Designing a minibinder for RNA polymerase subunit sigma-70

A surface that mixes oily and charged side chains poses a chemical problem: a binder has to cover the hydrophobic parts without stranding polar groups away from water. This largely helical site on RNA polymerase subunit sigma-70, from Microbacteriaceae, is such a surface.

The target sequence, which may be one domain of the protein: MGEREFEALFRTYHPVLVSAAYNRLSDIGDAEDAAAEVFAQAWRRREEATHVLTIAWLYSTLRNVVGNQYRGRTRHARRVEQAESAHRDPATGTSDDALDVRAAVNRLDPADRELIWMAYWEDLTRDEMAEILGCSAATLRVRLHRAKKRLELSLAALANDPGDAGSPVVTVNEGTL

The starting minibinder, 76 residues long: MATKEEIKKFIALLDFLKEKKIFKFKVSNEKLREILGGPLPFLVPEKPSEEAEEYLEKNIDRLRKEFEEYYEEVSR

The predicted pose of the binder on its target:
């Protein structure tokens, strides 16, 4: 792949990869770093005769970069959050700002989570999604339908119990609580 | 906080914007609230662009009306 073709690939898909990374990492600097790493890998491999730098390859590479960072961040963020919640009173009204769709999407299993980000927040065509996932359009439609239903359930669960973690309900009868 | 109906309407809003191809313009949460006609039950990730902001400013009343019609149809 020549330099001109690589620049066109970058222009077309860099915004897609930044969005995909941002949806998972929630930090624009980290998202841009992840997208930059993907394109750095693409640049090093641009001259391989059998290597086709496709959206499927770019997205797969992004998954690997973000997946490692995401697992580390989730583990670390959870530890910090526990310390802060034991320390701070949320009387400042920040709880409404803390509820975003990422929490509900992150509760989905990995396959559904990927479909939801691709379908609603990433600028991917149905053909690009099918190419990335290696499936037919009919299969994609079925998987999206099911993922959307599970997202509805996840949103409902989060909305009804956003901060009820550790509530000591020692007396669980209808009249006491 | 969010009722089952509010959550379904929120999902319908996302479907509406995807079908209108508006998501490629990176819709802000402020504009989502305006189209929905009420508070968002959840914030969505966003990185709005100047192009998206201009489009939505010029078309917000139309999009709100179109979304209400869309929701009436899909909720039946």
């Amino acid at each position: 792949m020549g330099e001109r073709e690589f620049e066109a690939l970058f222009r077309t898909y860099h915004p897609v990869l930044v969005s995909a990374a941002y949806n998972r990492l929630s930090d624009i600097g980290d998202a841009e770093d992840a997208a930059a790493e993907v394109f750095a890998q693409a640049w090093r491999r641009r001259e391989e005769a059998t290597h086709v730098l496709t959206i499927a390859w770019l997205y797969s590479t992004l998954r690997n970069v973000v997946g490692n960072q995401y697992r580390g961040r989730t583990r670390h963020a959870r530890r910090v959050e526990q310390a802060e919640s034991a320390h701070r009173d949320p009387a400042t009204g920040t709880s409404d700002d803390a509820l975003d769709v990422r929490a509900a999407v992150n509760r989905l299993d990995p396959a559904d989570r990927e479909l939801i980000w691709m379908a609603y927040w990433e600028d991917l065509t149905r053909d690009e999604m099918a190419e990335i996932l290696g499936c037919s359009a009919a299969t994609l439609r079925v998987r999206l339908h099911r993922a959307k239903k599970r997202l509805e359930l996840s949103l409902a669960a989060l909305a009804n119990d956003p901060g009820d973690a550790g509530s000591p309900v020692v007396t669980v009868n209808e009249g006491t609580l | 906080m969010a009722t089952k109906e509010e959550i379904k309407k929120f999902i319908a809003l996302l479907d509406f914007l995807k079908e209108k191809k508006i998501f490629k313009f990176k819709v802000s949460n402020e504009k989502l609230r305006e189209i929905l006609g009420g508070p968002l039950p959840f914030l969505v990730p966003e990185k709005p662009s100047e192009e998206a902001e201009e489009y939505l400013e010029k078309n917000i009343d139309r999009l709100r009306k179109e979304f209400e019609e869309y929701y009436e149809e899909v909720s039946r």

All structures and binding outcomes here are computed rather than measured. Each round alters the parent, meaning the best design so far, and every change is to the binder.

Round 1. Problem: How would M1H change the binder's engagement with the target? Solution: It leaves predicted engagement about the same. At the binder's N-terminus, methionine only grazes target A159 and N160. Histidine forms a hydrogen bond to the backbone of A159, but a bond at a chain end may be too mobile to add much. The parent stays.

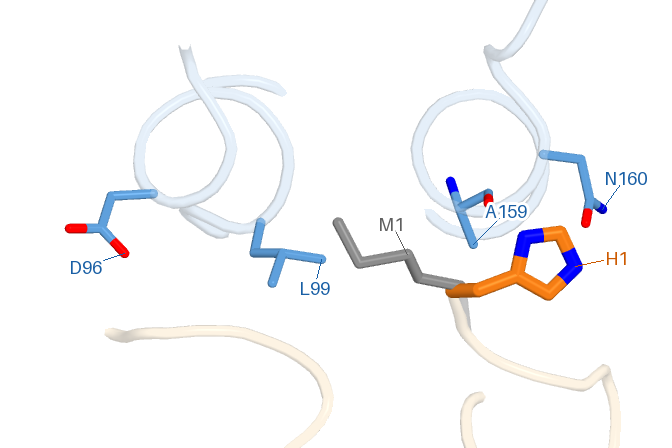
M1H near target L99, A159 and N160, with the old side chain gray, the new one orange and target residues blue. Only one of the repeated predictions is pictured each time, with dashes for its possible hydrogen bonds; the description keeps to bonds found in a majority of the models.

Round 2. Problem: Compared with the parent, does the version with F25Y and L43Y have improved binding? Solution: No, predicted binding is on a par, and neither change is kept. Loop residue 25 goes from no lasting contact to brushing target S19 and W121. Loop residue 43 shifts its packing from target D100 to A98 but keeps its backbone hydrogen bonds to L99 and V101, which need no particular side chain.

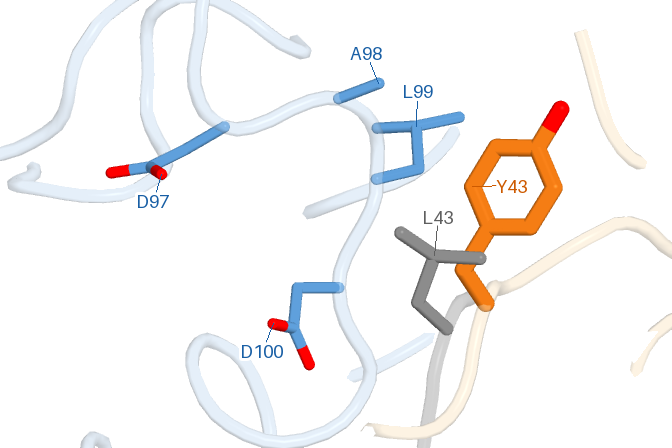
L43Y beside target A98, L99 and D100.

Round 3. Problem: Does the variant with I7V, F10W, F23V and P45S gain or lose affinity? Solution: It loses a great deal of predicted affinity and is dropped. In the parent's first helix, I7 rests against target E152, L155 and A156, and F10 against V101. In its loops, F23 meets target Y120 and P45 meets W121. The variant cannot be placed reliably. Reshaping so much packing may spoil the fit, but no single change can be blamed.

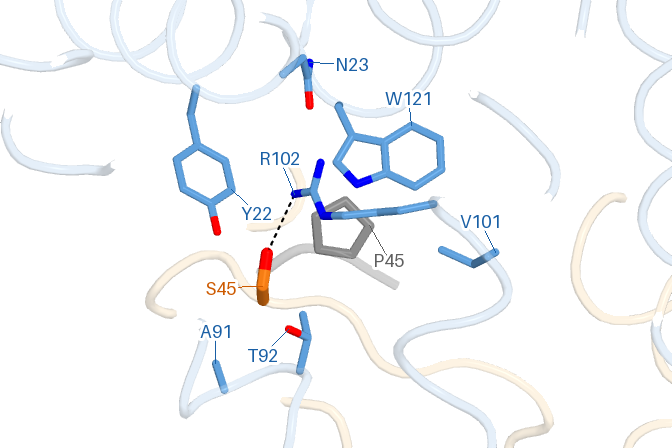
P45S with target V101, R102 and W121.

Round 4. Problem: How would K47M affect engagement? Solution: It sharply weakens predicted engagement, so lysine stays. The change removes a positive charge from a loop and leaves the binding arrangement uncertain. Because the parent's K47 makes no consistent target contact, the contacts do not explain the loss.

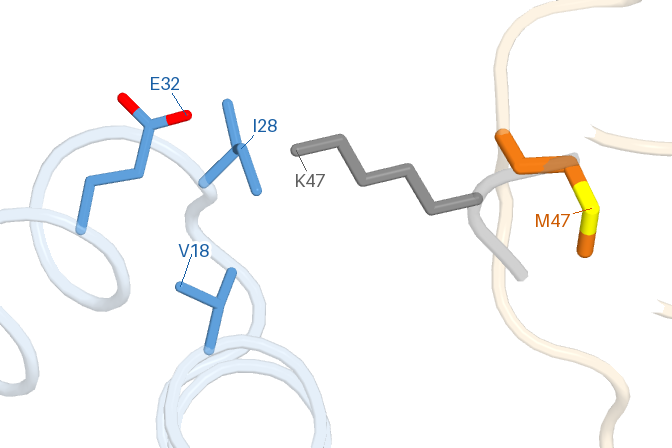
K47M laid onto the parent's pose, near target V18, I28 and E32.

Round 5. Problem: Does binding improve with K8R and K24M? Solution: Yes, predicted binding improves, and this becomes the parent. Helix residue 8 skims target E152 both before and after. In the loop, K24 only grazes target D123, whereas M24 lies against Y120 and W121 and makes a backbone hydrogen bond with Y120. Binder K26 also gains a salt bridge to target D123. Flexible, nonpolar methionine plausibly suits these aromatic rings, though neither change is tested alone.

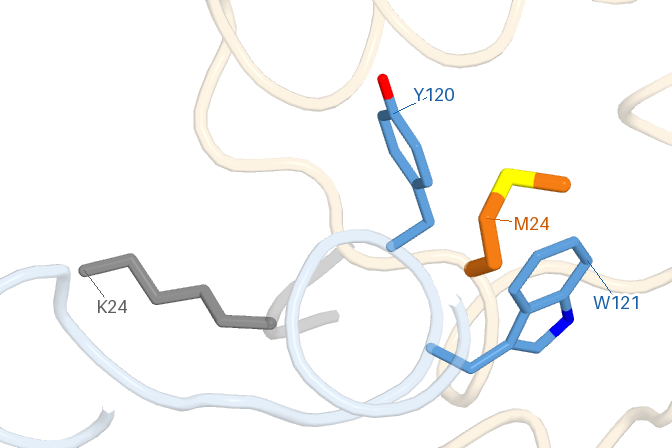
K24M beside target Y120 and W121, with the old binder laid onto the new pose.

Round 6. Problem: Is affinity gained or lost with F25Y and E46D? Solution: Neither; predicted affinity is roughly conserved, and the parent stays. Binder F25 now touches target S19 and W121, and tyrosine retains only S19. Shortening loop residue 46 removes a glancing contact with target Y22. The lost contacts appear to matter little here.

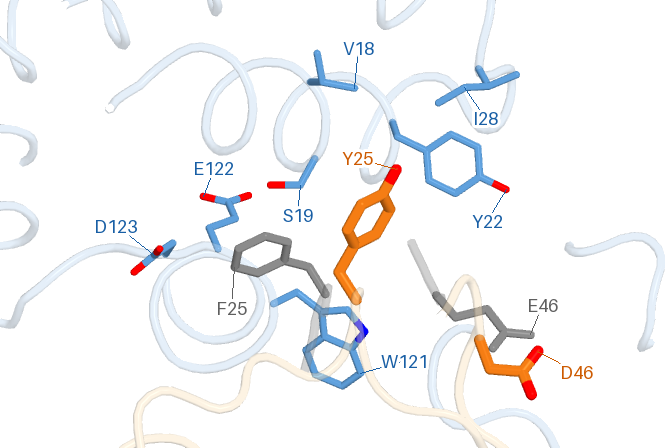
F25Y and E46D with target S19, Y22 and W121.

Round 7. Problem: What would D15L do to engagement? Solution: It greatly weakens predicted engagement and is discarded. From the first helix, D15 forms a hydrogen bond to target Y120 and a salt bridge with K148. Leucine can make neither, and no dependable bound arrangement emerges, which suggests that the carboxylate anchors the helix.

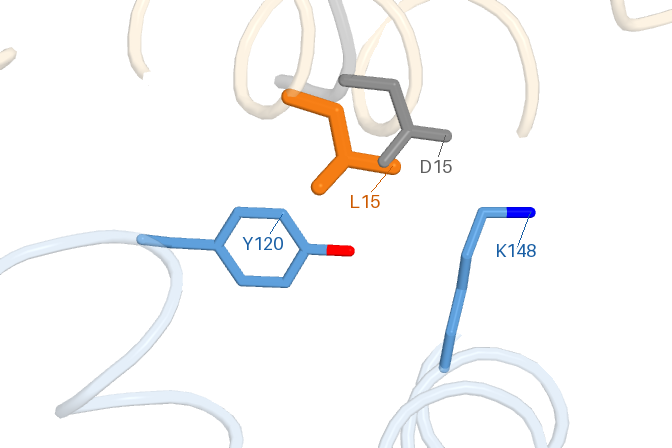
D15L beside target Y120 and K148.

Round 8. Problem: Does the F25Q version bind better than the parent? Solution: No, predicted binding is on a par, so F25 remains. Glutamine preserves the packing against target S19 and W121 and adds hydrogen bonds to target S19 and N23, while binder K18 loses its packing against A119. The new bonds may only repay the cost of taking polar groups out of water.

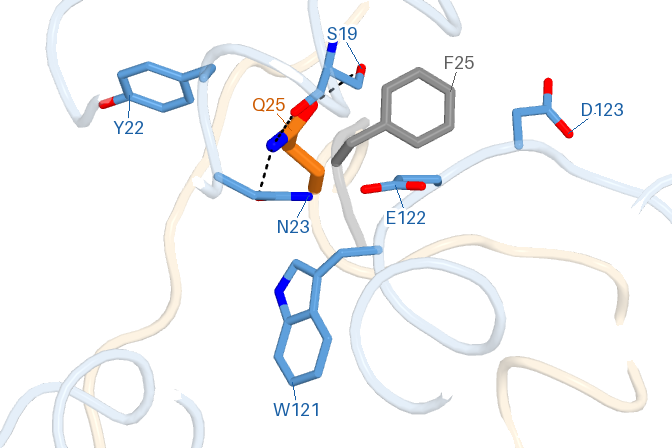
F25Q among target S19, N23 and W121.

Round 9. Problem: Does combining R8Y, D15A, F25K and L43Q gain or lose affinity? Solution: Predicted affinity falls steeply, and the parent stays. In the parent, R8 brushes target E152, D15 bonds to Y120 and K148, F25 meets S19 and W121, and L43 pairs its backbone with L99 and V101. The variant has no trustworthy placement. Losing the aspartate is a likely cause, given round 7, but the other changes may contribute.

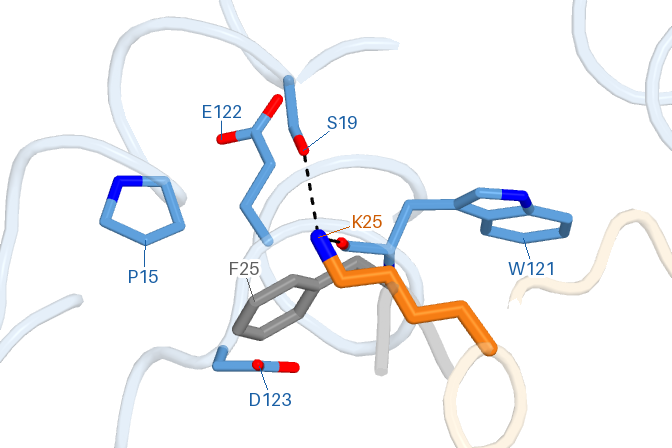
F25K near target S19, W121 and D123.

Round 10. Problem: How would F23N alter engagement? Solution: It strengthens predicted engagement and is carried forward. The loop phenylalanine lies against target E122 and D123, and asparagine keeps the D123 contact. A small amide probably suits this acidic patch better than an oily ring. Elsewhere, binder F25 reaches target Y22 and binder K47 forms a salt bridge with E32, although M24's backbone bond and K26's salt bridge disappear.

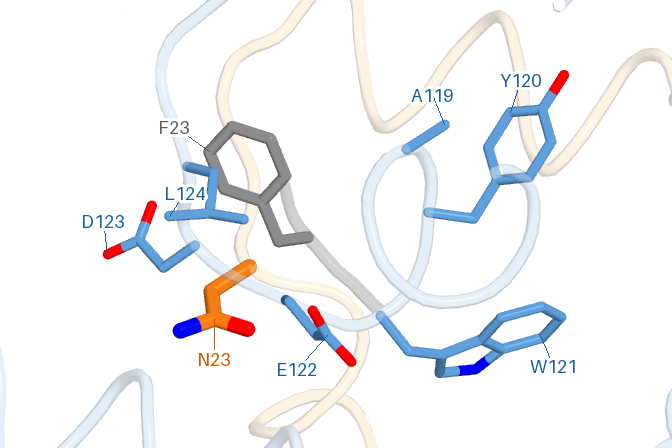
F23N beside target W121, E122 and D123.

Round 11. Problem: Is binding improved in the version with F10D and K47R? Solution: No, predicted binding declines severely, and both are dropped. Binder F10 nestles against target V101 and L155, whereas aspartate finds no stable partner. R47 lacks lysine's salt bridge to target E32 and only skims I28. The binder shifts, and its P45 leaves target W117 and W121. A charge facing a hydrophobic patch is probably costly, though its effect is not isolated.

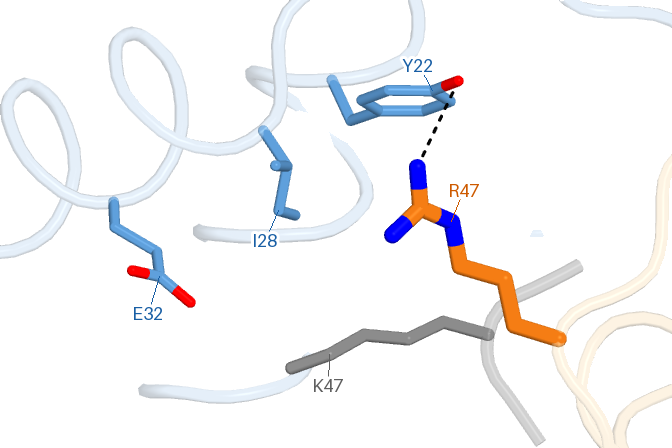
K47R near target Y22, I28 and E32.

Round 12. Problem: Does the K18I variant gain or lose affinity? Solution: It loses predicted affinity, so K18 stays. This helix lysine donates hydrogen bonds to the backbone of target A119 and L124. Isoleucine leans on target Y120 instead, and that packing apparently cannot replace lysine's long reach and amino group.

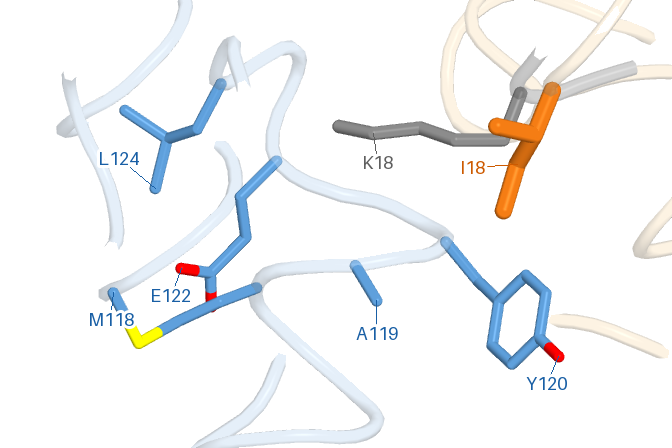
K18I with target A119, Y120 and L124.

Round 13. Problem: How would K4R, F25Y, L43Y and A52S together change engagement? Solution: They strengthen predicted engagement, and all enter the parent. Helix residues 4 and 52 have no persistent target contact before or after. Y25 keeps phenylalanine's contacts with target S19 and Y22, adds W121, and forms a hydrogen bond to target N23. Y43 keeps the backbone pairing while trading target A98 for D100. A ring with a hydroxyl may suit the mixed surface facing position 25, but the same tyrosines bring no gain in round 2, so the altered parent or the accompanying changes may matter.

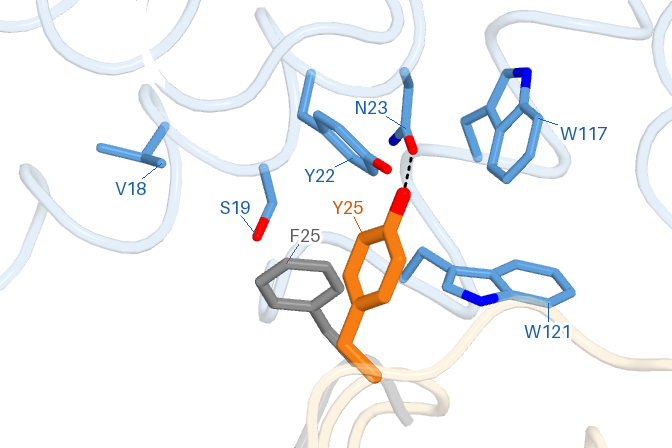
F25Y among target S19, Y22, N23 and W121.

Round 14. Problem: Compared with the parent, do Y43S and P45L improve binding? Solution: No, predicted binding declines, and neither is kept. S43 retains the backbone bonds but loses packing against target D100. P45 sits against target W117 and W121, with its backbone hydrogen-bonded to W121, whereas leucine merely brushes D100. Losing proline's compact fit against the tryptophans seems the likelier cause, though the changes come together.

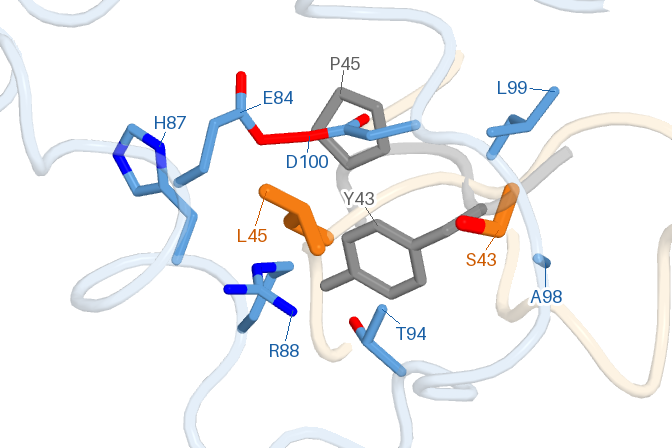
Y43S and P45L with target A98, L99 and D100.

Round 15. Problem: Is affinity gained or lost with I11V and Y43R? Solution: Predicted affinity drops, and the parent stays. In the first helix, I11 contacts target K148 and L151, while the shorter valine contacts K148 and E152. R43 holds the backbone pairing but moves from target D100 to A98, and binder P45 loses its W117 contact and its bond to W121. Looser packing in either region could be responsible.

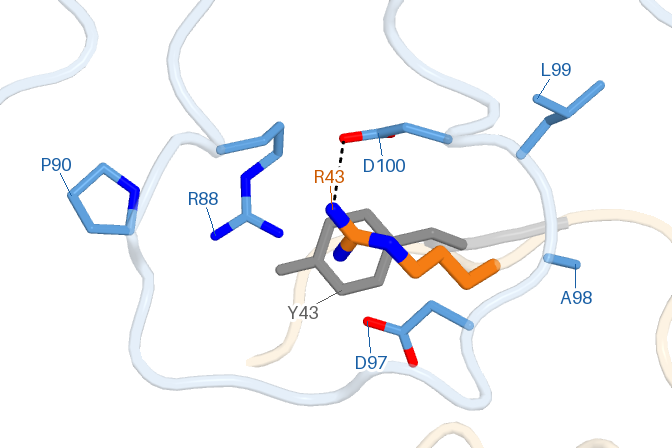
Y43R beside target A98, L99 and D100.

Round 16. Problem: What would N23F do to engagement? Solution: It greatly weakens predicted engagement and is discarded. In this parent, binder N23 touches target W121 and forms a hydrogen bond to D123. Phenylalanine only rests against D123, and nearby binder Y25 loses its hold on target S19 and Y22 and its bond to target N23. As in round 10, asparagine is favored, perhaps because it also helps position the loop.

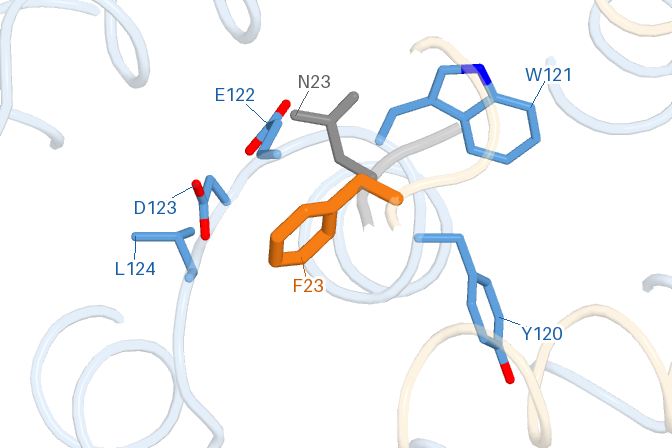
N23F beside target W121, E122 and D123.

Round 17. Problem: Does the version with N23R and F42L have improved binding? Solution: No, predicted binding declines steeply, so the parent stays. R23 makes a salt bridge with target D123 but gives up W121, and binder M24 loses its contacts with Y120. Loop residue 42 keeps target L155 while exchanging V101 for L99. Either a long arginine disturbing its loop or a smaller leucine covering less hydrophobic surface might outweigh the new charge pair.

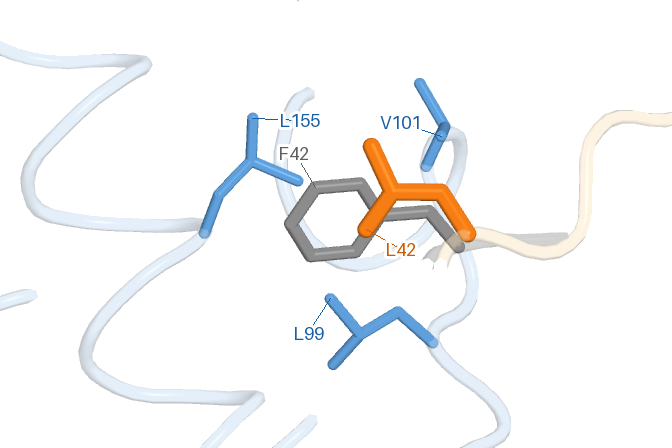
F42L with target L99, V101 and L155.

The best design overall comes from round 13 and is predicted to bind far better than the start, with a confidently modelled interface. It carries K4R, K8R, F23N, K24M, F25Y, L43Y and A52S.

Its sequence: MATREEIRKFIALLDFLKEKKINMYKVSNEKLREILGGPLPFYVPEKPSEESEEYLEKNIDRLRKEFEEYYEEVSR

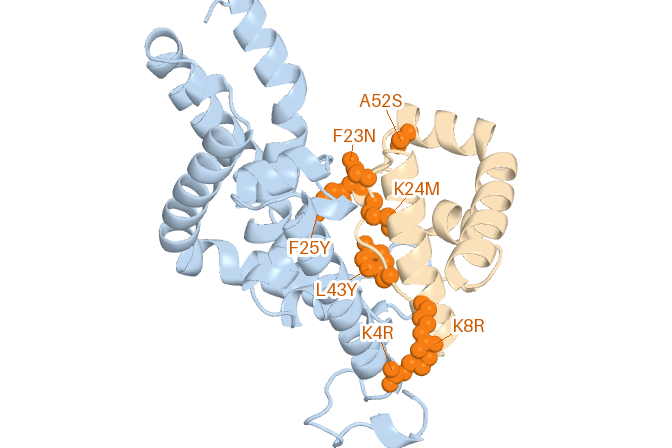
The whole final complex, with the target pale blue, the binder pale orange and side chains that differ from the start as orange spheres.

What does this target want from a binder? Along the first helix, the predictions favor hydrophobic side chains: I7 and F10 around target L155 and V101, I11 against L151, and L14 against Y120. Beside them belong polar anchors, each supported by a single change: D15 for target Y120 and K148, and K18 for the backbone of target A119 and L124.

In the loops, the predictions favor a small amide at binder position 23, facing target D123. With less certainty, because the changes come in groups, they favor methionine at 24 against target Y120 and W121, phenylalanine at 42 against V101 and L155, and proline at 45 against W117 and W121. Position 25 accepts phenylalanine, tyrosine or glutamine, and position 43 seems to work mainly through its backbone. The predictions argue against making 15, 18, 23 or 47 hydrophobic, and probably against a charge at 10. They also caution against trusting a new hydrogen bond or salt bridge without checking what the neighboring residues lose.